Designing a minibinder against UPF0102 protein Veis_0630, one mutation at a time

The target is UPF0102 protein Veis_0630 from the bacterium Verminephrobacter eiseniae; the sequence used may be only one domain of it. The binder is a 63-residue minibinder. Everything here was computed, not measured: the structures are predictions, and the effect of each mutation was judged by how a structure prediction model scored the interface. Whether any of these designs binds in reality is unknown.

Target sequence: MKFLEFLGKRPPAAAPGPAPAPASAATASERGHAAEDLALAHLQAAGLQLVARNYRTPGRGGGEIDLVLRERDRTLVFVEVRNRSHGAFGGAGGSIGATKQRRIIFAAQHYLRRLPAPPPCRFDVVLVQEQEPVQWIKAAFEAQ

Starting binder sequence: MKIKYKEYEFELIITKDGALWLKERNLKTGKRVHWLLKLRPPASEKEIREKVYKRIKKYHDRR

Computed backbone of the complex, before any changes:
């Protein structure tokens, strides 16, 4: 463990720079999966039950939903997970743009149409940033 | 179209792709949910109203 102890003088934050472990360089995709895992853990701790991950519509439109969960009252919760970065993305306080909202709503429509008796639903956003608490915004946007 | 029924307020939304959503707000708790209305095209205003009222009554009578 001496190698890890050398790195272990590390800050508790993500170790920067010249990490000698080149295979561990996180890509944007790997950081996105980690953010989804954190969001899911937070939502499950609050009592929501996972129904689906990474739901994508077939065909035109290209809609997708990061997480689909169910509340105890059977409400389906369609969740968009966002990496909340350093102010660079914070112009609208973590809101998502109209185009992304439409794609999520489109995917939710496809999901619900396949159900014989579609339950009520809502659209939530979860903001994830390294070393900060997850922020869960319930009913963050509405069908339009 | 806006409708009030008991402690609920509803608003019908028609998206650009023609989907019918019924927005529901519980005025006592502030809870907001959405319902996708499945209605076969072409649909008249009367058919849409009937579907909306049927959904409201099915889920909110005697709740």
């Amino acid at each position: 463990m001496k190698f890890l102890e050398f790195l272990g003088k590390r800050p508790p934050a993500a170790a920067p720079g010249p990490a000698p472990a080149p295979a561990s360089a996180a890509t944007a995709s790997e950081r996105g999966h980690a953010a989804e895992d954190l969001a899911l853990a937070h939502l499950q701790a609050a009592g929501l039950q996972l129904v689906a991950r990474n739901y994508r519509t077939p065909g035109r439109g290209g809609g997708e939903i990061d997480l689909v969960l169910r509340e105890r009252d059977r409400t389906l919760v369609f969740v968009e997970v966002r990496n909340r970065s350093h102010g660079a993305f914070g112009g609208a306080g973590g809101s998502i743009g109209a185009t992304k909202q439409r794609r999520i709503i489109f995917a939710a429509q496809h999901y619900l149409r396949r159900l014989p008796a579609p339950p009520p639903c809502r659209f939530d956003v979860v903001l994830v940033q390294e070393q900060e608490p997850v922020q869960w915004i319930k009913a963050a946007f509405e069908a339009q | 179209m806006k409708i009030k029924y008991k402690e609920y307020e509803f608003e019908l939304i028609i998206t650009k792709d023609g989907a019918l959503w019924l927005k529901e707000r519980n005025l006592k708790t502030g809870k907001r949910v959405h319902w996708l209305l499945k209605l076969r095209p072409p649909a008249s205003e009367k058919e849409i109203r009937e579907k909306v009222y049927k959904r409201i009554k099915k889920y909110h009578d005697r709740r």

Both chains are numbered from their first residue. The site on the target has three parts. A helix presents Ile105, Phe106, Gln109, Leu112 and Arg113. Strand residues Thr75, Cys121, Arg122 and Phe123 lie in the same site. Around them are loops: Asp73, a proline-rich stretch from Leu115 to Pro120, and a tail that includes Ala139, Glu142, Ala143 and Gln144. So the surface mixes greasy patches, exposed backbone and a few charges.

The starting binder meets it mainly with strands. Binder Trp21 sits in the middle, against target Ile105, Gln109, Leu112, Cys121 and Ala143. Binder His34 pairs backbone to backbone with target Cys121. Binder Lys23 and Arg32 form salt bridges with target Glu142, and Lys31 forms one with target Asp73. Binder Lys38 reaches the backbone of target Arg113 and Leu115, while Val33 and Trp35 lie on the prolines.

Each step below made one mutation in the best design so far, the incumbent, and compared the result with it.

Step 1. The first mutation put histidine in place of Trp35, on the binder's fourth strand. The tryptophan lay against target Pro119 and Pro120, a large aromatic side chain on a greasy loop. With histidine the design is expected to be a stronger binder, so it became the incumbent. His35 kept only the contact with Pro120, but two residues on the binder's helix now joined in: Arg55 hydrogen-bonded to the backbone of target Pro118, and Tyr59 packed against Pro120. Perhaps the smaller ring left room for them, though the contacts alone can't prove it.

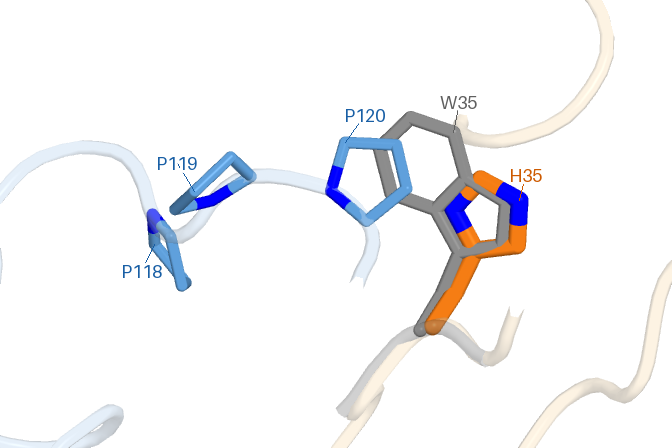
Histidine in place of Trp35 on the binder, with the old side chain in gray, the new one in orange and target Pro118, Pro119 and Pro120 in blue. Here and below, any dashes link polar atoms that lie close in one sampled model; only those that persist from model to model count as bonds in the text.

Step 2. Next came arginine in place of Leu39, in the loop after the fourth strand. The leucine packed against target Gln109 and Arg113 on the helix. The mutant is expected to be a weaker binder, and the incumbent stayed. Arg39 made no lasting contact with the target. A likely reason is charge: the new side chain is positive, as is the neighboring target Arg113, and it can't replace leucine's greasy contact.

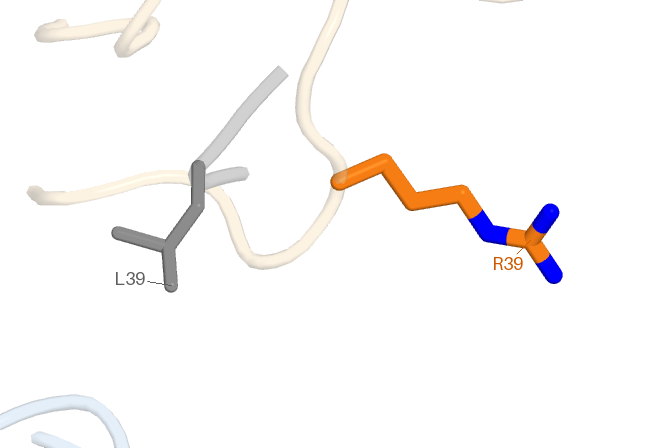
Arginine in place of Leu39, with the old binder laid onto the new pose; no target residue is close enough to be drawn.

Step 3. Tryptophan in place of Leu36 tested a much larger side chain on the fourth strand. Leu36 rested on target Gln109 and Leu112. The prediction put this mutant level with the incumbent, which was kept. Trp36 still touched Leu112 and added Arg113 and Pro118, but gave up Gln109. Nearby, binder Trp21 picked up target Phe123 and His34 picked up Cys121. More contacts did not mean a better prediction here, possibly because the gain in size was offset by the loss at Gln109.

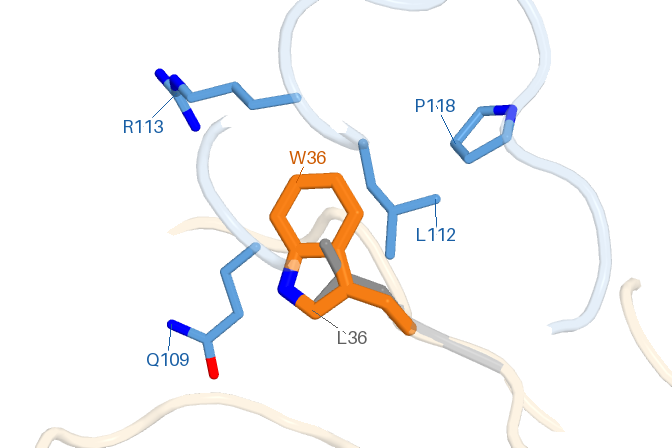
Tryptophan in place of Leu36, near target Gln109, Leu112, Arg113 and Pro118.

Step 4. Leucine in place of Arg55 tested the helix contact that had appeared in step 1, the hydrogen bond from the arginine side chain to the backbone of target Pro118. No real change in binding is expected, and the incumbent kept its arginine. Leu55 had no steady contact with the target, as its side chain can't form hydrogen bonds. The bond to Pro118 therefore seems to contribute little by itself.

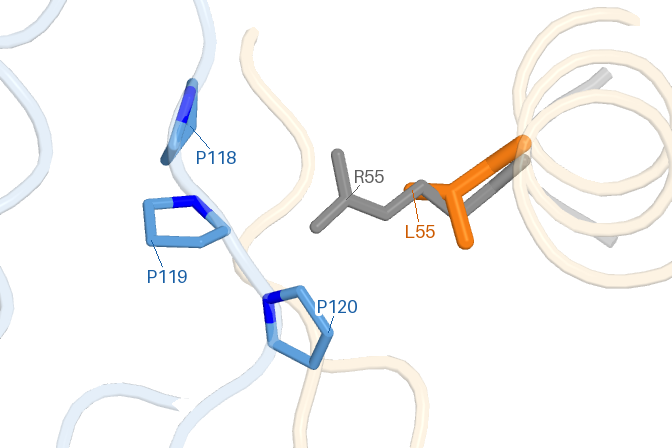
Leucine in place of Arg55, near target Pro118, Pro119 and Pro120.

Step 5. The other helix residue, Tyr59, was changed to tryptophan. The tyrosine packed against target Pro120. This version is expected to be a weaker binder than the incumbent, so tyrosine stayed. Trp59 did not settle on the target at all, and the hydrogen bond from Arg55 to Pro118 went too. Since losing that bond cost almost nothing in step 4, the lost contact at position 59 is the likelier cause. Tryptophan is aromatic as well, so its greater bulk may be what fits poorly.

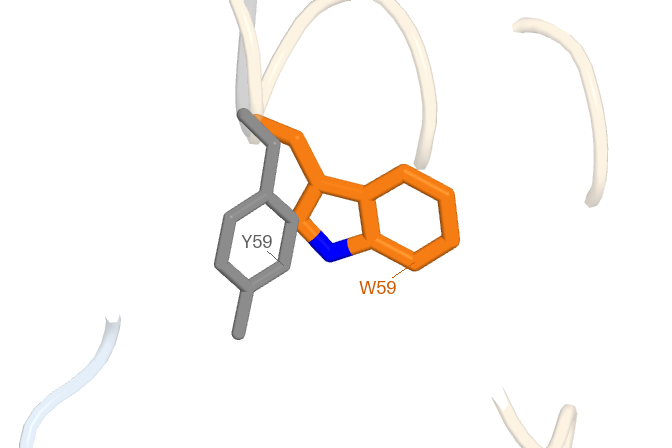
Tryptophan in place of Tyr59, with the old binder laid onto the new pose; no target residue is close enough to be drawn.

Step 6. Leu39 was tried again, this time with asparagine in its place. In the incumbent the leucine still lay between target Gln109 and Arg113. The model expects a much weaker binder, a larger drop than arginine caused at this position, and the mutation was dropped. Asn39 kept its contact with Arg113 but not with Gln109. The Arg55 hydrogen bond disappeared, while binder Ile13 gained a contact with target Ala143. Asparagine is shorter and polar, so a loss of greasy contact is a reasonable explanation, though these changes look small for so large a drop.

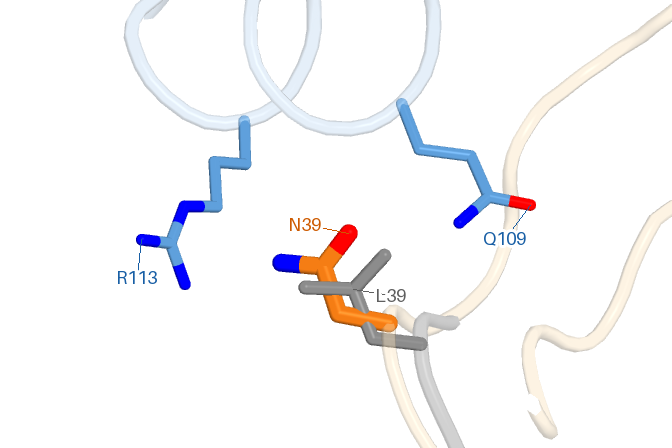
Asparagine in place of Leu39, near target Gln109 and Arg113.

Step 7. Arginine in place of Val33 brought a long, charged side chain to the fourth strand, where the valine had packed against target Pro120. The result is expected to bind about as well as the incumbent, which stayed as it was. Arg33 formed a salt bridge with target Asp73, hydrogen-bonded to Thr75 and still touched Pro120. However, binder Lys31 lost its own salt bridge with Asp73. One positive residue had taken over from another, which probably explains why so many new contacts brought no net gain.

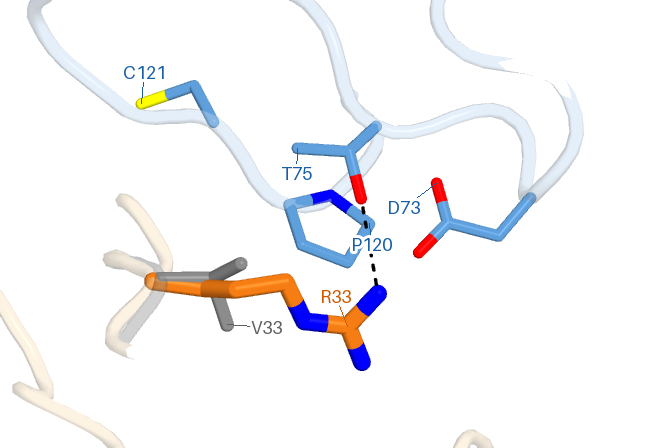
Arginine in place of Val33, near target Asp73, Thr75, Pro120 and Cys121.

Step 8. Isoleucine in place of Tyr59 asked whether a greasy side chain without a ring could do the tyrosine's job against target Pro120. It is expected to be a weaker binder, and Tyr59 remained in the incumbent. As with tryptophan, the new residue made no steady contact with the target, and the Arg55 hydrogen bond was lost. Isoleucine is smaller and not aromatic, so it probably can't cover the proline as tyrosine does.

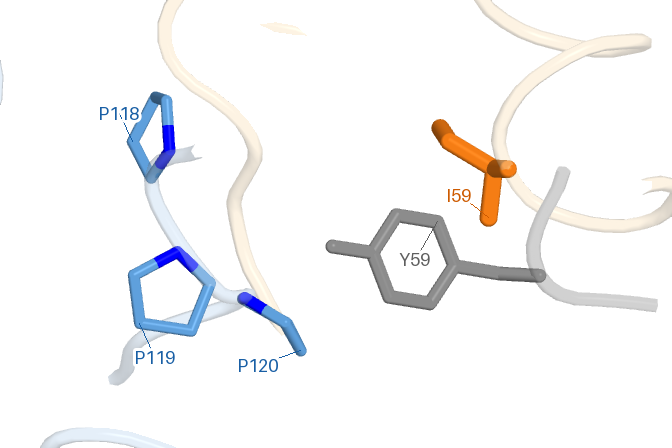
Isoleucine in place of Tyr59, near target Pro118, Pro119 and Pro120.

Step 9. Glutamate in place of Lys23 reversed a charge on the third strand. The lysine packed against target Glu142 and formed a salt bridge with it. The mutant is expected to be a much weaker binder, and the incumbent was kept. The model could no longer place the binder on the target with confidence, so there are no new contacts worth reading. The simplest inference is repulsion, since the swap sets one negative side chain facing another.

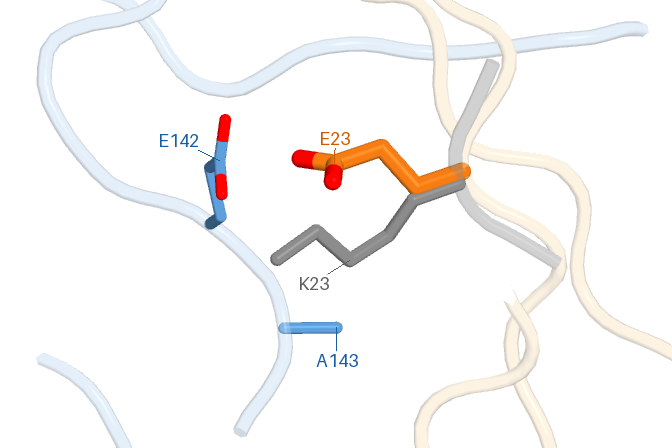
Glutamate in place of Lys23, laid onto the earlier design's pose, near target Glu142 and Ala143.

Step 10. Threonine in place of Arg32 removed the other positive partner of target Glu142. Besides that salt bridge, Arg32 hydrogen-bonded to the backbone of target Ala139. Even so, the mutant is expected to be no better or worse than the incumbent, and arginine was retained. Thr32 only grazed target Arg122 and Glu142. It is short and uncharged, so the old contacts were bound to go; that this cost so little suggests that Arg32 is not essential while Lys23 is in place.

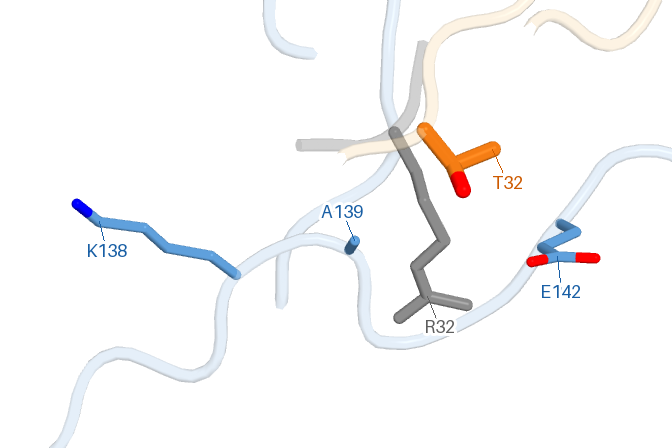
Threonine in place of Arg32, near target Lys138, Ala139 and Glu142.

Step 11. Histidine in place of Thr15 was a mutation on the second strand, where the threonine packed against target Gln144. Binding is predicted to be much the same, and the incumbent did not change. His15 kept the contact with Gln144 and added a hydrogen bond from its side chain to that residue's backbone. One extra polar contact at this spot apparently counts for little.

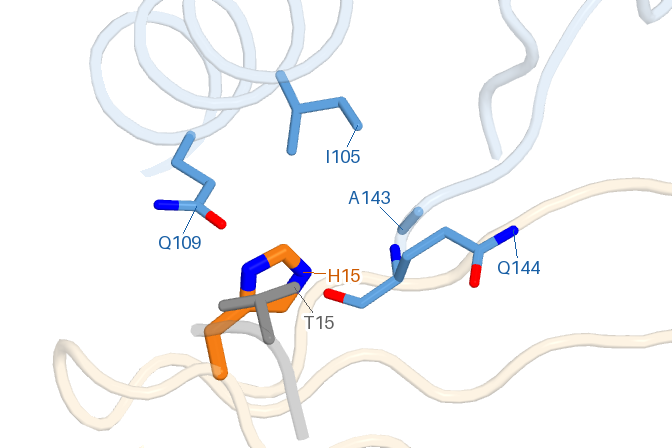
Histidine in place of Thr15, near target Ile105, Gln109, Ala143 and Gln144.

Step 12. Histidine then went in place of Ala19, on the third strand. The alanine made only marginal contact with target Gln109. The model sees no meaningful difference from the incumbent, which kept its alanine. His19 packed against Gln109 and hydrogen-bonded to it, as a larger polar side chain can. Binder Asp17 and Trp21 already hydrogen-bonded to this glutamine, so a further bond may have been redundant.

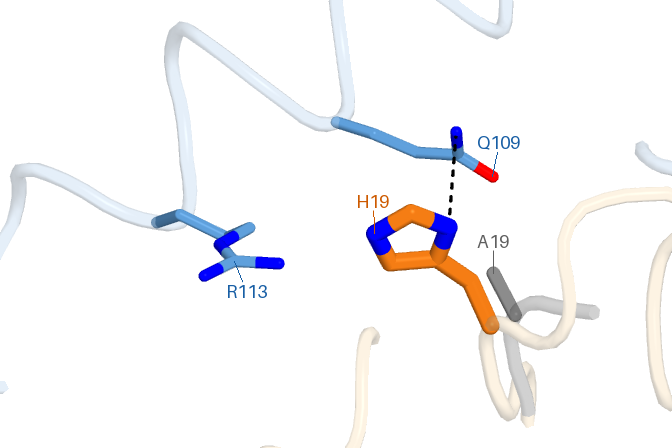
Histidine in place of Ala19, near target Gln109 and Arg113.

Step 13. Lys23 was tested a second time, with tyrosine in place of the lysine that pairs with target Glu142. This design is expected to be a much weaker binder, and lysine stayed. Once again the model had no trustworthy placement for the binder, so the contacts can't be interpreted. Tyrosine carries no negative charge, so repulsion can't be the whole story at this position; losing lysine's positive charge fits both results.

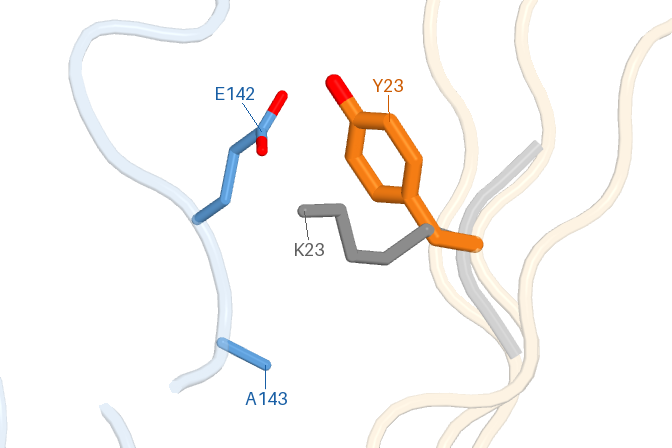
Tyrosine in place of Lys23, laid onto the earlier design's pose, near target Glu142 and Ala143.

Step 14. Threonine in place of Ile13 exchanged a greasy residue on the second strand for a smaller, more polar one. Ile13 packed against target Gln144. The two designs are expected to bind about equally well, and the isoleucine was kept. Thr13 made only a faint contact with target Ala143. The old contact was with a single polar residue, so there was probably little to lose.

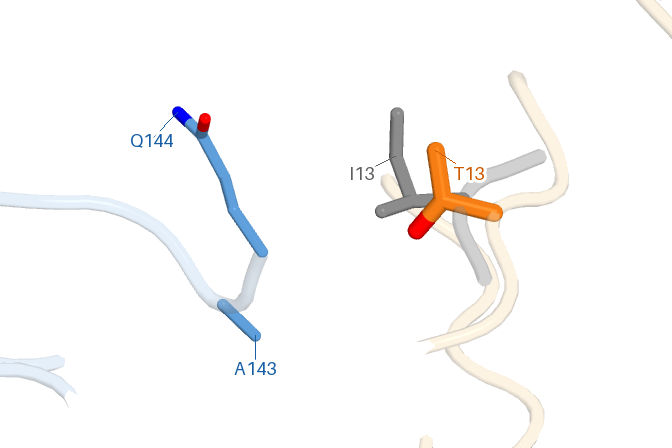
Threonine in place of Ile13, near target Ala143 and Gln144.

Step 15. Back at Leu36, valine took the place of the leucine that touched target Gln109 and Leu112. It is predicted to match the incumbent, so leucine remained. Val36 stayed on Leu112 and reached Pro118, but no longer touched Gln109, and the hydrogen bond from binder Trp21 to Gln109 was lost. Both side chains are greasy, and the shorter one seems to be tolerated.

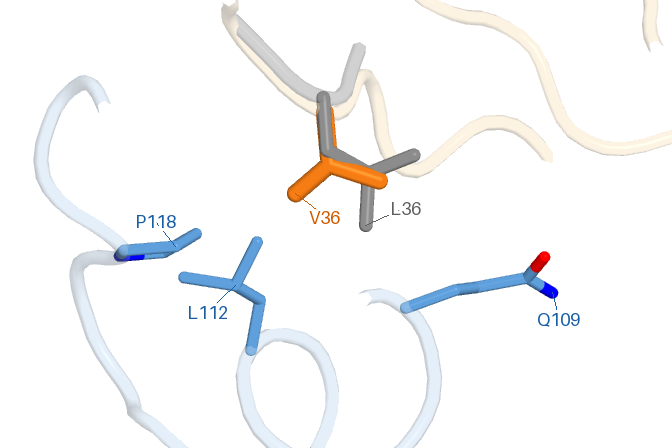
Valine in place of Leu36, near target Gln109, Leu112 and Pro118.

Step 16. The same leucine was then replaced by tyrosine, which is aromatic like tryptophan but also has a hydroxyl group. Tyrosine in place of Leu36 is expected to give a stronger binder, and this design became the incumbent, carrying His35 and Tyr36 together. Tyr36 kept both Gln109 and Leu112, packed against Arg113 and hydrogen-bonded to it. Binder Trp21 gained Phe123 and His34 gained Cys121, but the same two gains came with tryptophan in step 3 without any benefit. What sets tyrosine apart is the retained contact with Gln109 and the new hydrogen bond, so these are the likelier reasons.

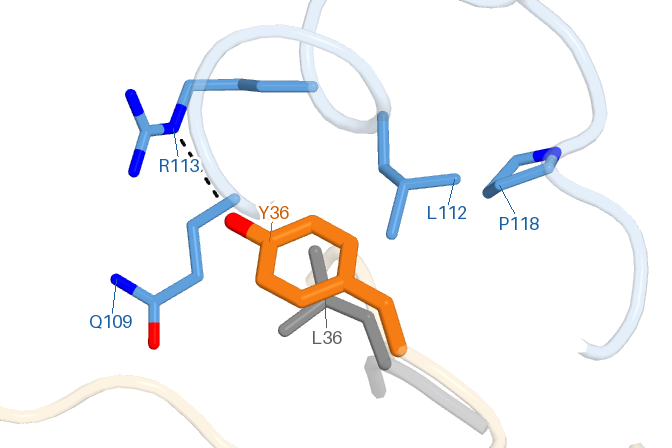
Tyrosine in place of Leu36, near target Gln109, Leu112, Arg113 and Pro118.

Step 17. Alanine in place of Lys38 cut back a long side chain in the loop after the fourth strand. The lysine hydrogen-bonded to the backbone of target Arg113 and Leu115 and packed against Arg113 and Pro118. Without it the design is expected to be a weaker binder, and the incumbent held. Ala38 had no steady contact with the target. Binder Asp17 and Ala19 lost their contacts with Gln109, and His34 lost Cys121, while Thr15 regained Gln144. Alanine is too short and nonpolar to replace lysine's hydrogen bonds, which probably accounts for much of the loss.

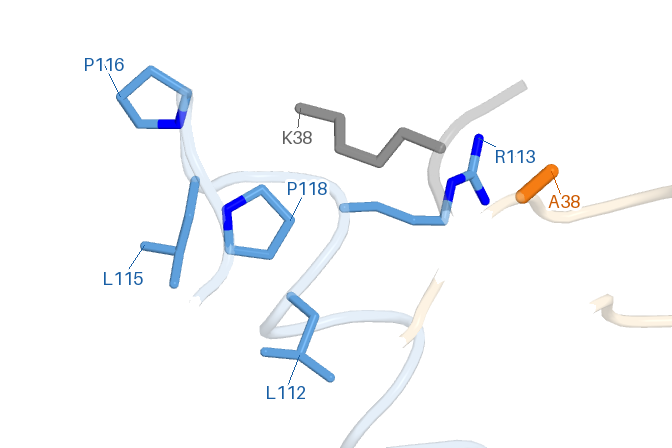
Alanine in place of Lys38, near target Leu112, Arg113, Leu115, Pro116 and Pro118.

Step 18. Arginine in place of His34 changed a central residue of the fourth strand. The histidine packed against target Cys121, Phe123, Glu142 and Ala143, its side chain hydrogen-bonded to the backbone of Ala143, and its own backbone paired with Cys121. The mutant is expected to be a weaker binder, so histidine stayed. Arg34 kept the backbone pairing and Phe123, and hydrogen-bonded to the backbone of target Phe141, but its other contacts went. Binder Ile13, Trp21 and Lys23 each lost a packing contact as well, though Arg32 gained one with Ala139. The longer, charged side chain probably suits this closely packed spot less well.

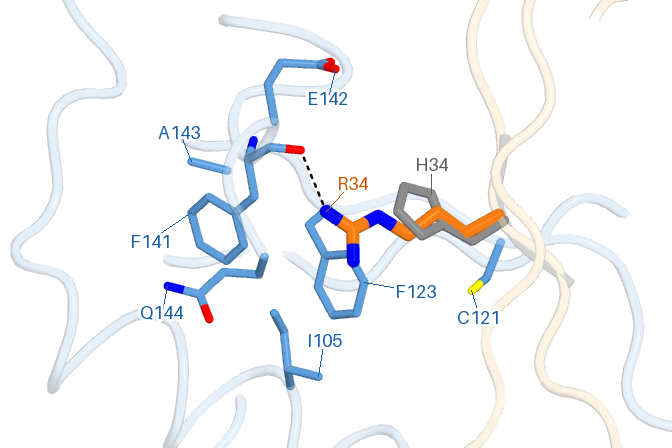
Arginine in place of His34, near target Ile105, Cys121, Phe123, Phe141, Glu142, Ala143 and Gln144.

Step 19. Serine in place of Arg62 was a mutation near the end of the binder, where the arginine had no steady contact with the target. Predicted binding is essentially unchanged, and the incumbent stood. Ser62 made no steady contact either, which fits a position outside the interface.

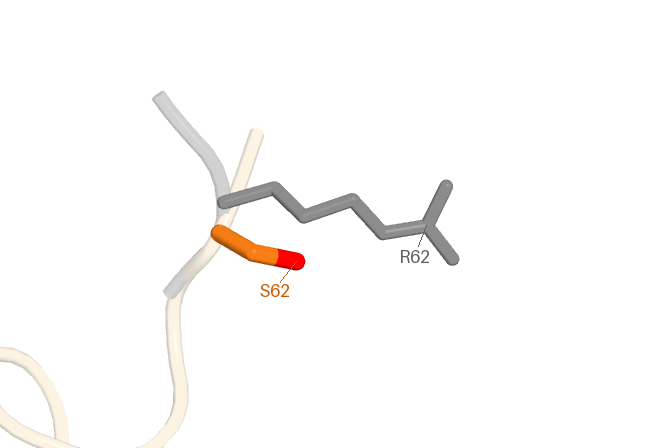
Serine in place of Arg62; no target residue is close enough to be drawn.

The best design overall is therefore the one from step 16, the starting binder with histidine in place of Trp35 and tyrosine in place of Leu36. It is expected to be a much stronger binder than the starting design, and the model is confident in its predicted interface.

Final binder sequence: MKIKYKEYEFELIITKDGALWLKERNLKTGKRVHHYLKLRPPASEKEIREKVYKRIKKYHDRR

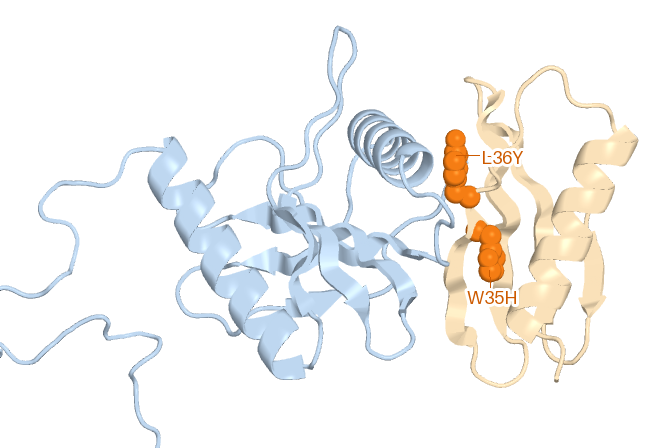
The whole final complex, with the target in pale blue, the binder in pale orange and the side chains that differ from the start, His35 and Tyr36, as orange spheres.

What does this target want from a binder? The predictions favor a positive residue facing target Glu142, and lysine at binder position 23 is the clearest case: both replacements, one negative and one neutral, cost the model its confident pose. Arg32 touches the same glutamate but could be replaced at little predicted cost, so a second positive charge there looks optional.

Against the target helix, the predictions favor side chains that cover Gln109, Leu112 and Arg113. At position 36 leucine, valine and tryptophan came out about equal, and only tyrosine, which also hydrogen-bonds to Arg113, did better. At position 39 a greasy leucine is preferred; arginine was worse and asparagine much worse. Position 38 seems to need a long side chain that can hydrogen-bond to the exposed backbone of Arg113 and Leu115, as lysine does, though alanine is the only alternative tried.

At the proline loop, tyrosine at position 59 did better than either tryptophan or isoleucine, and histidine at position 35 did better than tryptophan. Arg55 looks dispensable. In the center, His34 is preferred to arginine, the one replacement tested. Trp21 has many contacts but was never mutated, so its importance is only presumed.

Positions 13, 15, 19, 33 and 62 tolerated the single change tried at each, which makes them reasonable places to adjust other properties. The main things to avoid are a negative charge facing Glu142, a polar or charged residue at position 39, and counting contacts as if each one added strength. Several mutations here gained contacts, and the predictions did not improve.